# Swapping side chains on a minibinder for HscA

Our target was the chaperone protein HscA from Betaproteobacteria.

Target sequence: MTTNIEANIVVKPSYGLSEEQILTMLKSSFGAAEADKQARALAEAKVEATGLILAIEAALQQDSHLLTDAEKFAILEALSQLKALIDGVDHHAIHQATEALNVATEAFAAKRMDASVSRALTGKDVAQLDL

Starting minibinder: MSRRRRRRRRLRRILKKRLRRVLRLIRILRKKLGLSKEIEKELEKKAKDVSEEYQDSFDPTSVIEFPERVAKAIKEFLEKQR

The two are predicted to dock like this:
């Protein structure tokens, strides 16, 4: 019954690791840290992209009447490109497409500004107000 | 320069440009609406306060959301002036 496996003192025994084994363990720890950093970067890119997609879709639902067909199609194309990337693993590509969508919607944001501020000041839909 | 710092710098430039446009719109529409200069100053302050909420943002939604936030602040102020 008694197998003296509980040699409290003797359990110290991994002291036989070679320098090569120690370096391997250190490289493995650094690899895990880098993998964690990459996973966090990917998660952050996805959260950011999802937020922008939702914001742009809400803005289009409210104010797409402010856009020409060409402007609308350019935004929808940038939106589609980001959606195609968002479930992938390339966080650099996701960031690039997020920035492209942000740039593509810059003029839309300007048109929304004029309409929203004018509506708040006048109480009217201002699509035609300051022509 | 990091991606976040480059984006933050770009967003500040864009939002500063948008703020200047809002201030111009307030001044033009004040005359058309007969609003006092005191109300104009308060509206300009509301727009500037909203702009400060975004001054260190790197969030790409800032550009598309800023119009709504400014309009909301203006509308709430004007409703209090009844």
């Amino acid at each position: 019954m008694t197998t003296n496996i509980e040699a409290n003192i003797v359990v110290k025994p991994s002291y036989g690791l070679s320098e090569e084994q120690i370096l391997t363990m250190l490289k493995s720890s650094f690899g895990a840290a880098e993998a964690d950093k990459q996973a966090r970067a990917l998660a952050e890119a996805k959260v950011e992209a999802t937020g922008l997609i939702l914001a742009i879709e809400a803005a289009l639902q409210q104010d797409s009447h402010l856009l020409t067909d060409a402007e609308k199609f350019a935004i929808l194309e940038a939106l589609s490109q980001l959606k195609a990337l968002i479930d992938g693993v390339d966080h650099h590509a996701i960031h690039q497409a997020t920035e492209a969508l942000n740039v593509a919607t810059e003029a839309f944001a300007a048109k929304r500004m004029d309409a929203s501020v004018s509506r708040a000041l006048t109480g009217k839909d201002v699509a035609q107000l300051d022509l | 320069m990091s991606r976040r710092r480059r984006r933050r710098r770009r967003l500040r430039r864009i939002l500063k440009k948008r703020l200047r446009r809002v201030l111009r719109l307030i001044r033009i529409l004040r005359k058309k609406l007969g609003l006092s200069k005191e109300i104009e100053k308060e509206l300009e302050k509301k727009a500037k306060d909203v702009s400060e909420e975004y001054q260190d943002s790197f969030d790409p939604t800032s550009v598309i959301e800023f119009p709504e936030r400014v309009a909301k602040a203006i509308k709430e102020f004007l409703e209090k002036q009844r």

Every structure and every effect on binding here was predicted by computation, not measured.

## The binder's first helix, loop and third helix

We began with p.Arg10Pro + p.Ile14Gln + p.Ala71Glu. In the binder's first helix, Arg10 formed salt bridges with target Glu99 and Glu106 and a hydrogen bond to Asn102, while Ile14 lay against Glu106. Ala71, in the third helix, rested on target Ser116.

The result was a large predicted loss, and the starting design remained the template, our best so far. No reliable complex emerged. Proline removes the charge and disrupts helices, making it a natural suspect, but we could not separate the swaps.

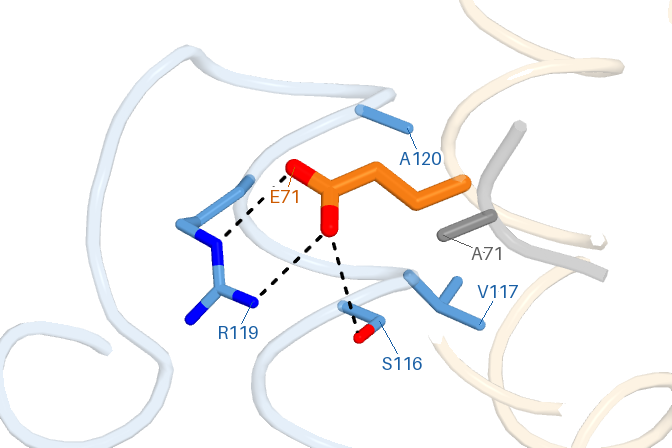
The p.Ala71Glu swap near target Ser116, Val117 and Ala120, with the old side chain gray, the new one orange and target residues blue. The close-ups each come from a single predicted structure, whose polar contacts are dashed; the description keeps to bonds found in a majority of the models.

Round two was p.Ile64Glu + p.Ala71Leu. Binder Ile64 nestled among target Ile56, Ala59, Phe108, Ala109 and Arg112, with a backbone hydrogen bond to that arginine. Ala71 sat on Ser116 as before.

This pair scored far below the template, and its placement on the target was uncertain. Burying a carboxylate among mostly nonpolar groups is costly, though crowding by the leucine may also have contributed.

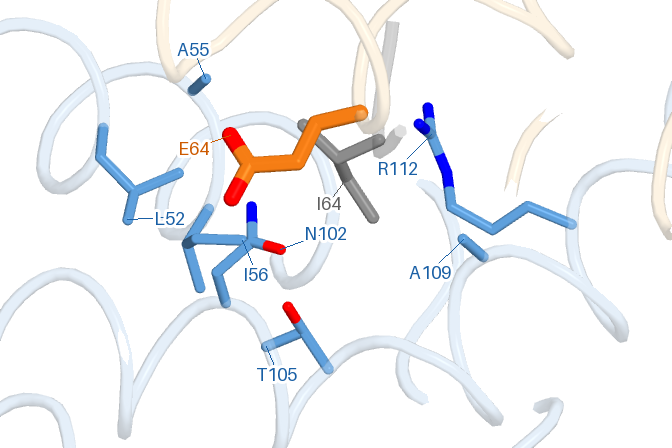
The p.Ile64Glu swap, laid onto the template's pose, near target Ile56, Ala109 and Arg112.

Next came p.Arg7Leu + p.Pro60Glu. Binder Arg7 paired with target Glu48 and Glu99. Pro60, in the loop before the third helix, leaned on target Glu48, Leu52 and Thr98, and its backbone hydrogen-bonded to Asn102.

Predicted binding was sharply reduced, with no dependable binding geometry. Together, the swaps took a positive charge away from an acidic patch and added a negative one, which plausibly made the surfaces a poor match.

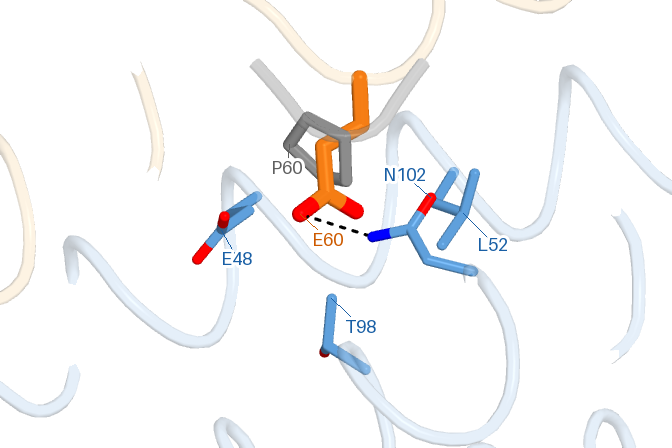
The p.Pro60Glu swap beside target Glu48, Leu52, Thr98 and Asn102.

In round four we had p.Ile64Ala + p.Lys75Glu + p.Leu78Ile, all in the binder's third helix. Ile64 filled its pocket around target Ile56 and Phe108, Lys75 only grazed Ala120, and Leu78 met Leu121.

The combination was computed to be strongly unfavorable, and it had no trustworthy docked position. Alanine probably left the pocket underfilled, although the other swaps could have shared the blame.

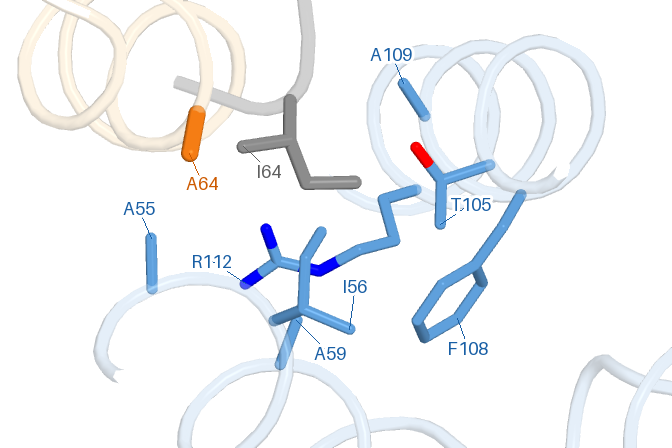
The p.Ile64Ala swap among target Ile56, Ala59, Phe108, Ala109 and Arg112.

## Around the target's Arg112 and Asp114

Round five brought a single swap, p.Glu68Tyr, at a third-helix glutamate that formed a salt bridge with target Arg112.

It was expected to hurt badly, and the binder could no longer be placed with confidence. The charge pair was necessarily gone, but the tyrosine also brought a bulky ring, which may have fitted poorly here. This round could not distinguish those effects.

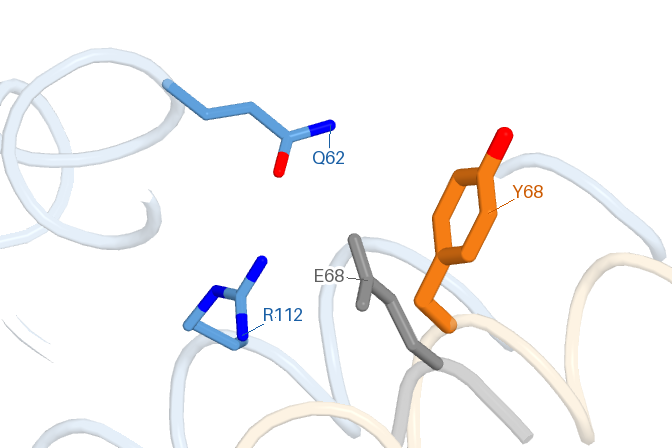
The p.Glu68Tyr swap near target Gln62 and Arg112.

Then came p.Leu25Lys, in the binder's first helix, where the leucine lay against target Asp114. Would a lysine suit that neighbor?

We saw a large predicted loss, without a credible complex to inspect. My inference is that the leucine supplied nonpolar packing, with target Val117 also nearby, and that a possible charge pair could not replace it.

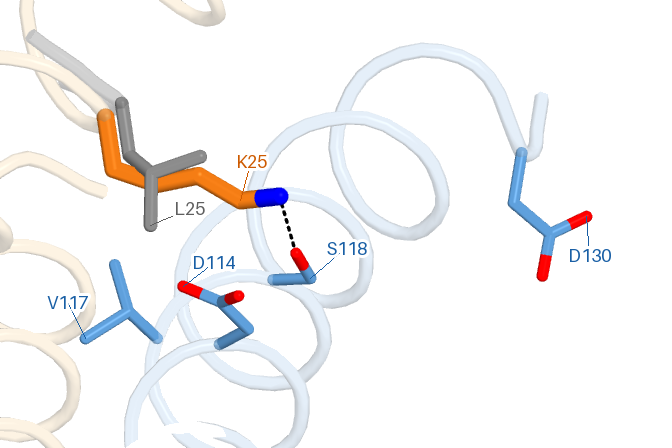
The p.Leu25Lys swap near target Asp114, Val117 and Ser118.

Round seven combined p.Ile14Leu + p.Arg21Phe + p.Phe58Tyr. Binder Ile14 touched target Glu106, Arg21 both pressed against Asp114 and formed a salt bridge with it, and Phe58, in the loop, brushed Glu48.

The variant scored far below the template and left the binding mode unresolved. Phenylalanine offers an aspartate no counter-charge, so this most drastic of the swaps was a plausible cause, though never tested alone.

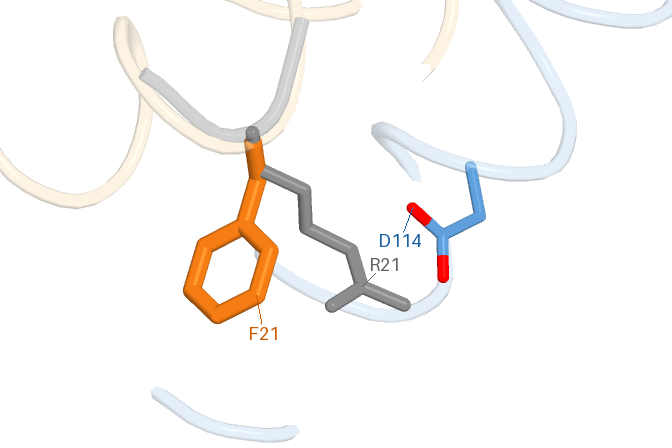
The p.Arg21Phe swap, laid onto the template's pose, beside target Asp114.

With p.Pro67Asp + p.Ala71Gly, we returned to the binder's third helix. Pro67 rested on target Arg112 and Met113, and Ala71 on Ser116.

Predicted binding was greatly reduced, and no convincing arrangement was found. Aspartate put a charge where a nonpolar ring had met methionine, while glycine removed a methyl group and tends to loosen helices. Either could have mattered.

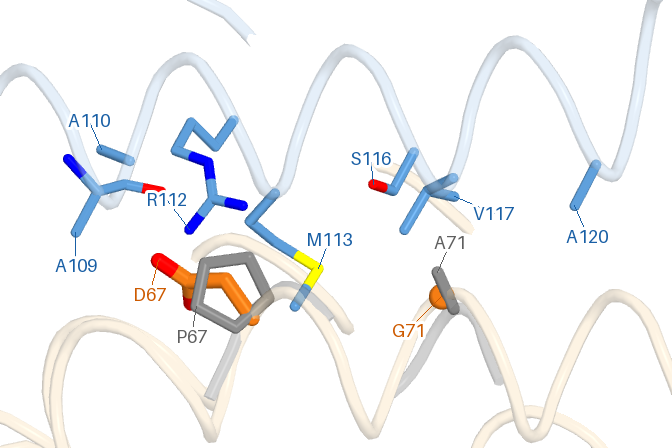
The p.Pro67Asp + p.Ala71Gly swaps facing target Arg112, Met113, Ser116 and Val117.

Round nine was p.Arg7Pro + p.Val63Ile + p.Glu68Ala. Binder Arg7 bridged target Glu48 and Glu99, Val63 lightly touched Asn102 and Ala109, and Glu68 paired with Arg112.

These swaps were computed to be highly unfavorable, again with an uncertain pose. Proline at position 7 would both remove the salt bridges and strain the first helix, but its share of the damage was unknown. We still had the starting design as our template.

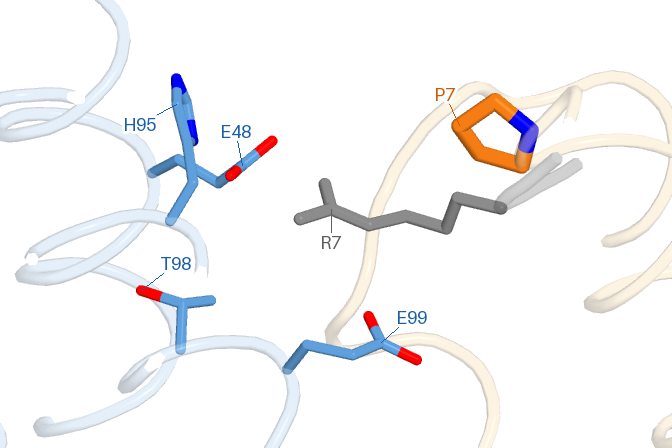
The p.Arg7Pro swap, laid onto the template's pose, near target Glu48, His95 and Glu99.

## Near the target's Leu121 and Leu52

Round ten tried p.Leu29Tyr, toward the far end of the binder's first helix, where the leucine touched target Leu121.

Predicted binding was improved, and this design became the template. Tyr29 kept the contact with Leu121 and also reached target Ser118 and Thr122. The broad ring probably covered more of this surface, whose mix of polar and nonpolar groups suits tyrosine.

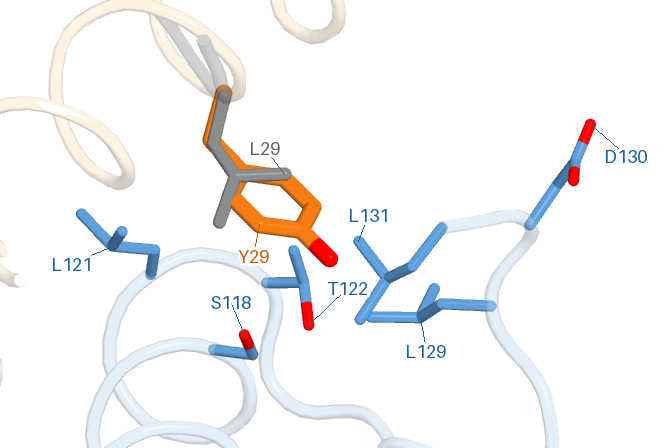
The p.Leu29Tyr swap near target Ser118, Leu121, Thr122 and Leu129.

One helical turn along was p.Leu33Ala. In the new template, binder Leu33 lay on target Thr122.

Predicted binding was essentially unchanged, so we kept the leucine. Ala33 made no consistent contact. Elsewhere, binder Ile26 picked up target Leu121, Tyr29 hydrogen-bonded to that residue's backbone, and Ala71 reached Val117. Meanwhile binder Tyr29, Ile64 and Phe66 lost touch with target Ser118, Phe108 and Met113, respectively. These shifts may have roughly cancelled.

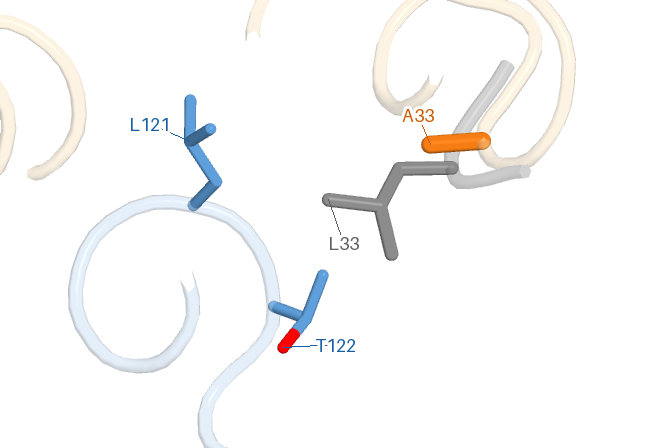
The p.Leu33Ala swap beside target Leu121 and Thr122.

Round twelve was p.Thr61Glu, at the start of the binder's third helix, where threonine sat against target Leu52 and Ala55.

This one was expected to hurt and was set aside. Glu61 kept those neighbors and added target Gly51, but none offered it a positive charge. Binder Glu68 also ended up close to target Asp63. The poorly matched carboxylate and that repulsion may have outweighed the extra contact.

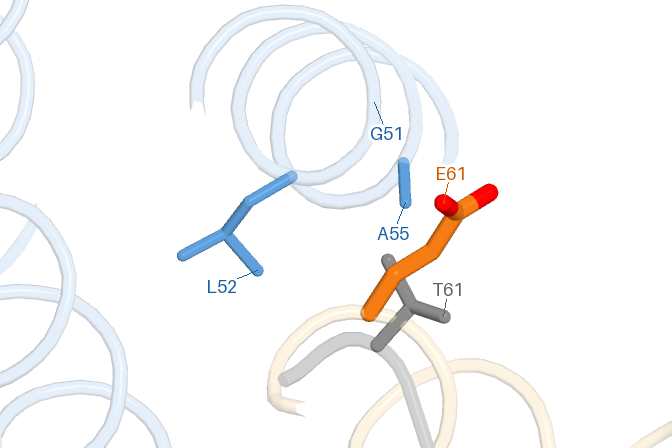
The p.Thr61Glu swap against target Gly51, Leu52 and Ala55.

We then had p.Arg7Leu + p.Tyr29Leu + p.Pro60Ala. Binder Arg7 paired with target Glu48 and Glu99, and Tyr29 covered Ser118, Leu121 and Thr122. Pro60 contacted Glu48, Leu52 and Thr98, with its backbone bonded to Asn102.

The predicted loss was large, and no reliable interface remained. The starting design had docked with leucine at 29, so that reversal alone seemed insufficient. Suspicion fell on position 7, position 60 or both.

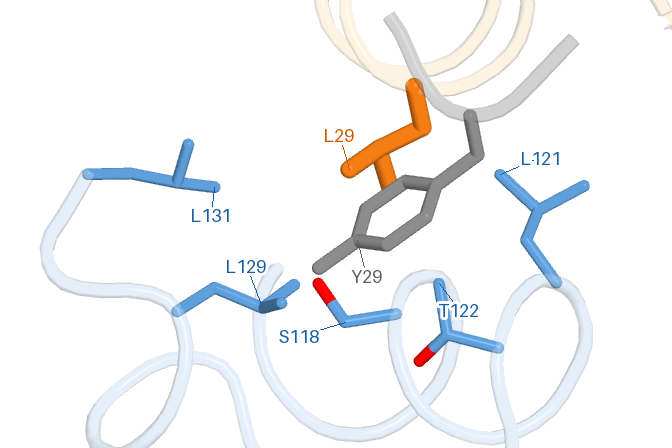
The p.Tyr29Leu swap near target Ser118, Leu121 and Thr122.

## The rim and the target's Asn102 to Met113 stretch

Round fourteen paired p.Glu65Lys + p.Gln81Leu. Neither of these residues in the binder's third helix had any lasting contact with the target.

The pair scored above the template and took its place. Lys65 just brushed target Ala55, and Leu81 made no regular contact, so the contacts did not explain the gain. A more positive binder might suit this acidic target, but that was conjecture, and neither swap could claim the credit.

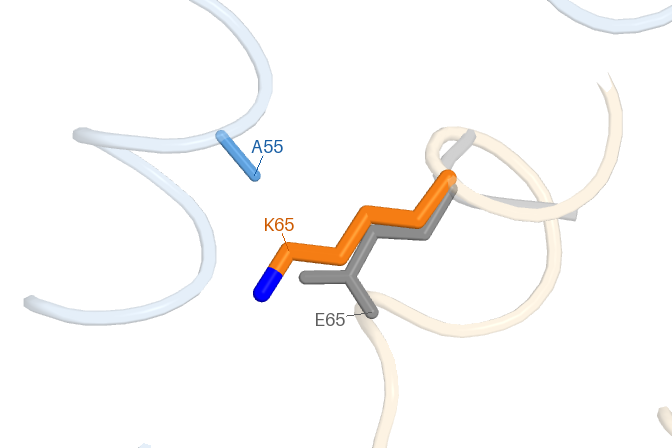
The p.Glu65Lys swap near target Ala55.

Next was p.Ile26Arg + p.Val63Gln. Both binder residues made only glancing contacts: Ile26, in the first helix, with target Leu121, and Val63, in the third, with Asn102 and Ala109.

Predicted binding fell steeply, and the pose became doubtful. Such light contacts hardly accounted for that. Perhaps these nonpolar residues supported the binder's own fold, or their longer, polar replacements found no room.

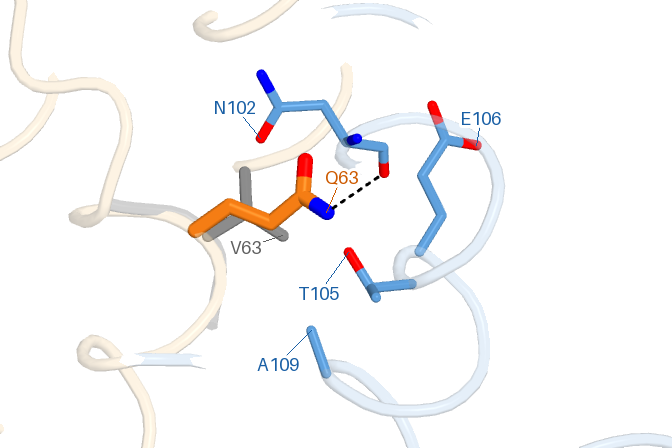
The p.Val63Gln swap near target Asn102, Thr105, Glu106 and Ala109.

Round sixteen took p.Pro60Gly by itself. The binder's loop proline now rested on target Glu48 and Thr98, retaining its backbone hydrogen bond to Asn102.

The swap was computed to be strongly unfavorable. Gly60 only skimmed target Leu52 and Asn102. Farther away, binder Val22 lost its packing on target Val117, and Pro67 lost a backbone hydrogen bond to Ser116. Proline's ring probably both filled space and stiffened the loop, a reading consistent with the earlier glutamate and alanine variants.

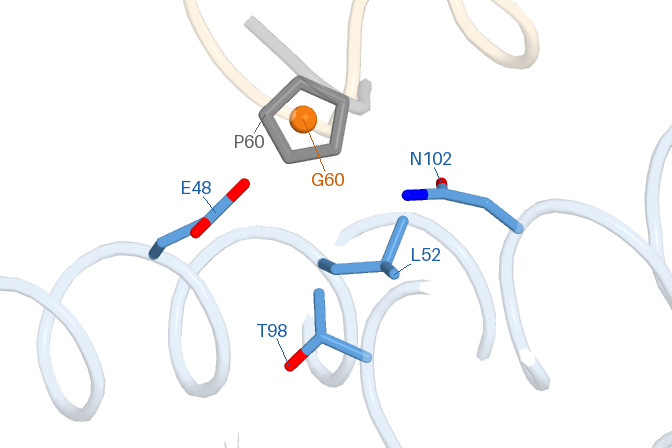
The p.Pro60Gly swap beside target Glu48, Leu52, Thr98 and Asn102.

Round seventeen combined p.Arg18Met + p.Ser51Phe + p.Glu68Ser, one in each binder helix. Arg18 lay across target Ala110 and Met113, Ser51 had no persistent target contact, and Glu68 held its salt bridge with Arg112.

Here we had a predicted gain, and all these swaps entered the template. Met18 settled on target Ala109 and Met113, Phe51 made no stable contact, and Ser68 grazed Arg112 and Ser116. Binder Arg3 lost its hydrogen bond to target His95.

Methionine plausibly suited its nonpolar neighbors better than arginine had, though no swap was isolated. The salt bridge at 68 was dispensable in this setting, which suggested that tyrosine's bulk had been part of the trouble in round five.

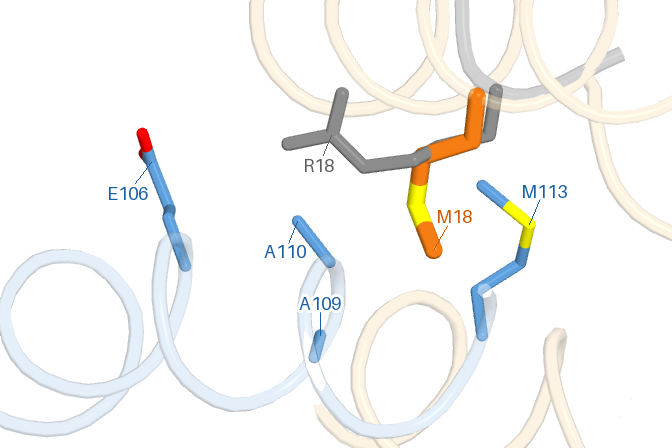
The p.Arg18Met swap near target Ala109, Ala110 and Met113.

Round eighteen was p.Arg82Gln, at the binder's C-terminus, which had no regular contact with the target.

Predicted binding stayed about the same, and the template stood. Gln82 likewise found no partner, presumably because it lay too far from the interface.

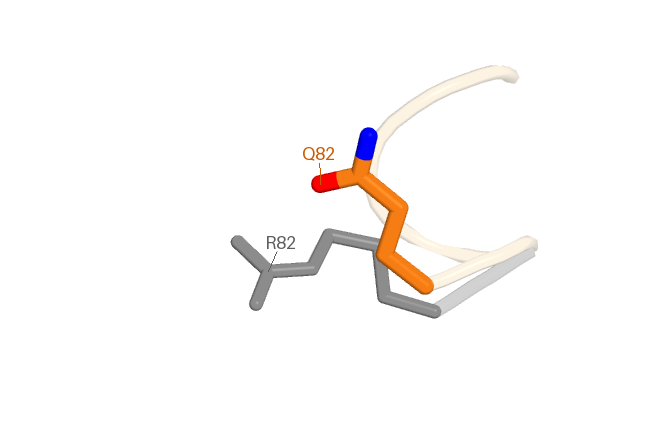
The p.Arg82Gln swap, with no target residue close enough to be drawn.

## What this target wants from a binder

The best design came from round seventeen and carried p.Arg18Met + p.Leu29Tyr + p.Ser51Phe + p.Glu65Lys + p.Glu68Ser + p.Gln81Leu. It scored far above the start, with a confidently predicted interface.

Final minibinder: MSRRRRRRRRLRRILKKMLRRVLRLIRIYRKKLGLSKEIEKELEKKAKDVFEEYQDSFDPTSVIKFPSRVAKAIKEFLEKLR

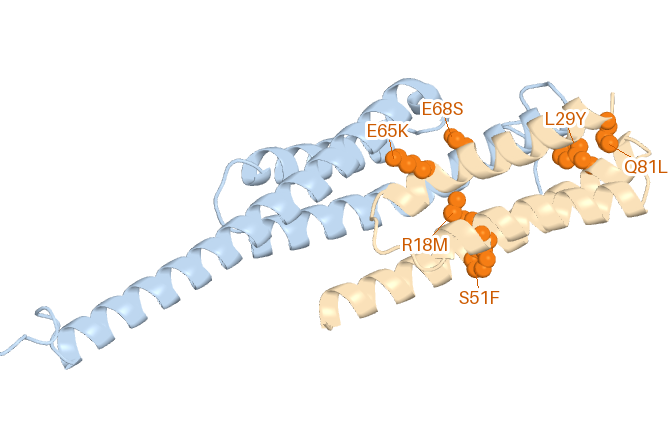
The whole final complex, with the target pale blue, the binder pale orange and side chains that differ from the start as orange spheres.

The predictions favored positive charge facing the target's acidic residues: binder Arg7 against Glu48 and Glu99, Arg10 against Glu99 and Glu106, and Arg21 against Asp114. That evidence came from modelled contacts and combined swaps.

Along the first helix, they favored nonpolar packing, with binder Met18, Val22 and Leu25 covering target Ala109, Met113 and Val117. Tyrosine at 29 was the only gain traced to a single swap, and it ultimately spanned target Ser118, Leu121, Thr122 and Leu129.

In the loop and third helix, they favored rigid Pro60, small uncharged Thr61, and a pocket-filling hydrophobe such as Ile64. Binder Pro67 and compact Ala71 sat along target Arg112, Met113 and Ser116, while Ile74 and Leu78 met Leu121. Binder positions 33 and 82 tolerated the swaps tried, and 68 accommodated serine.

The clearest things to avoid in the binder, by these predictions, were lysine at 25, glycine at 60, glutamate at 61 and tyrosine at 68. Less directly, they argued against prolines in the first helix, charge or a tiny side chain at 64, and long polar residues at 26 and 63.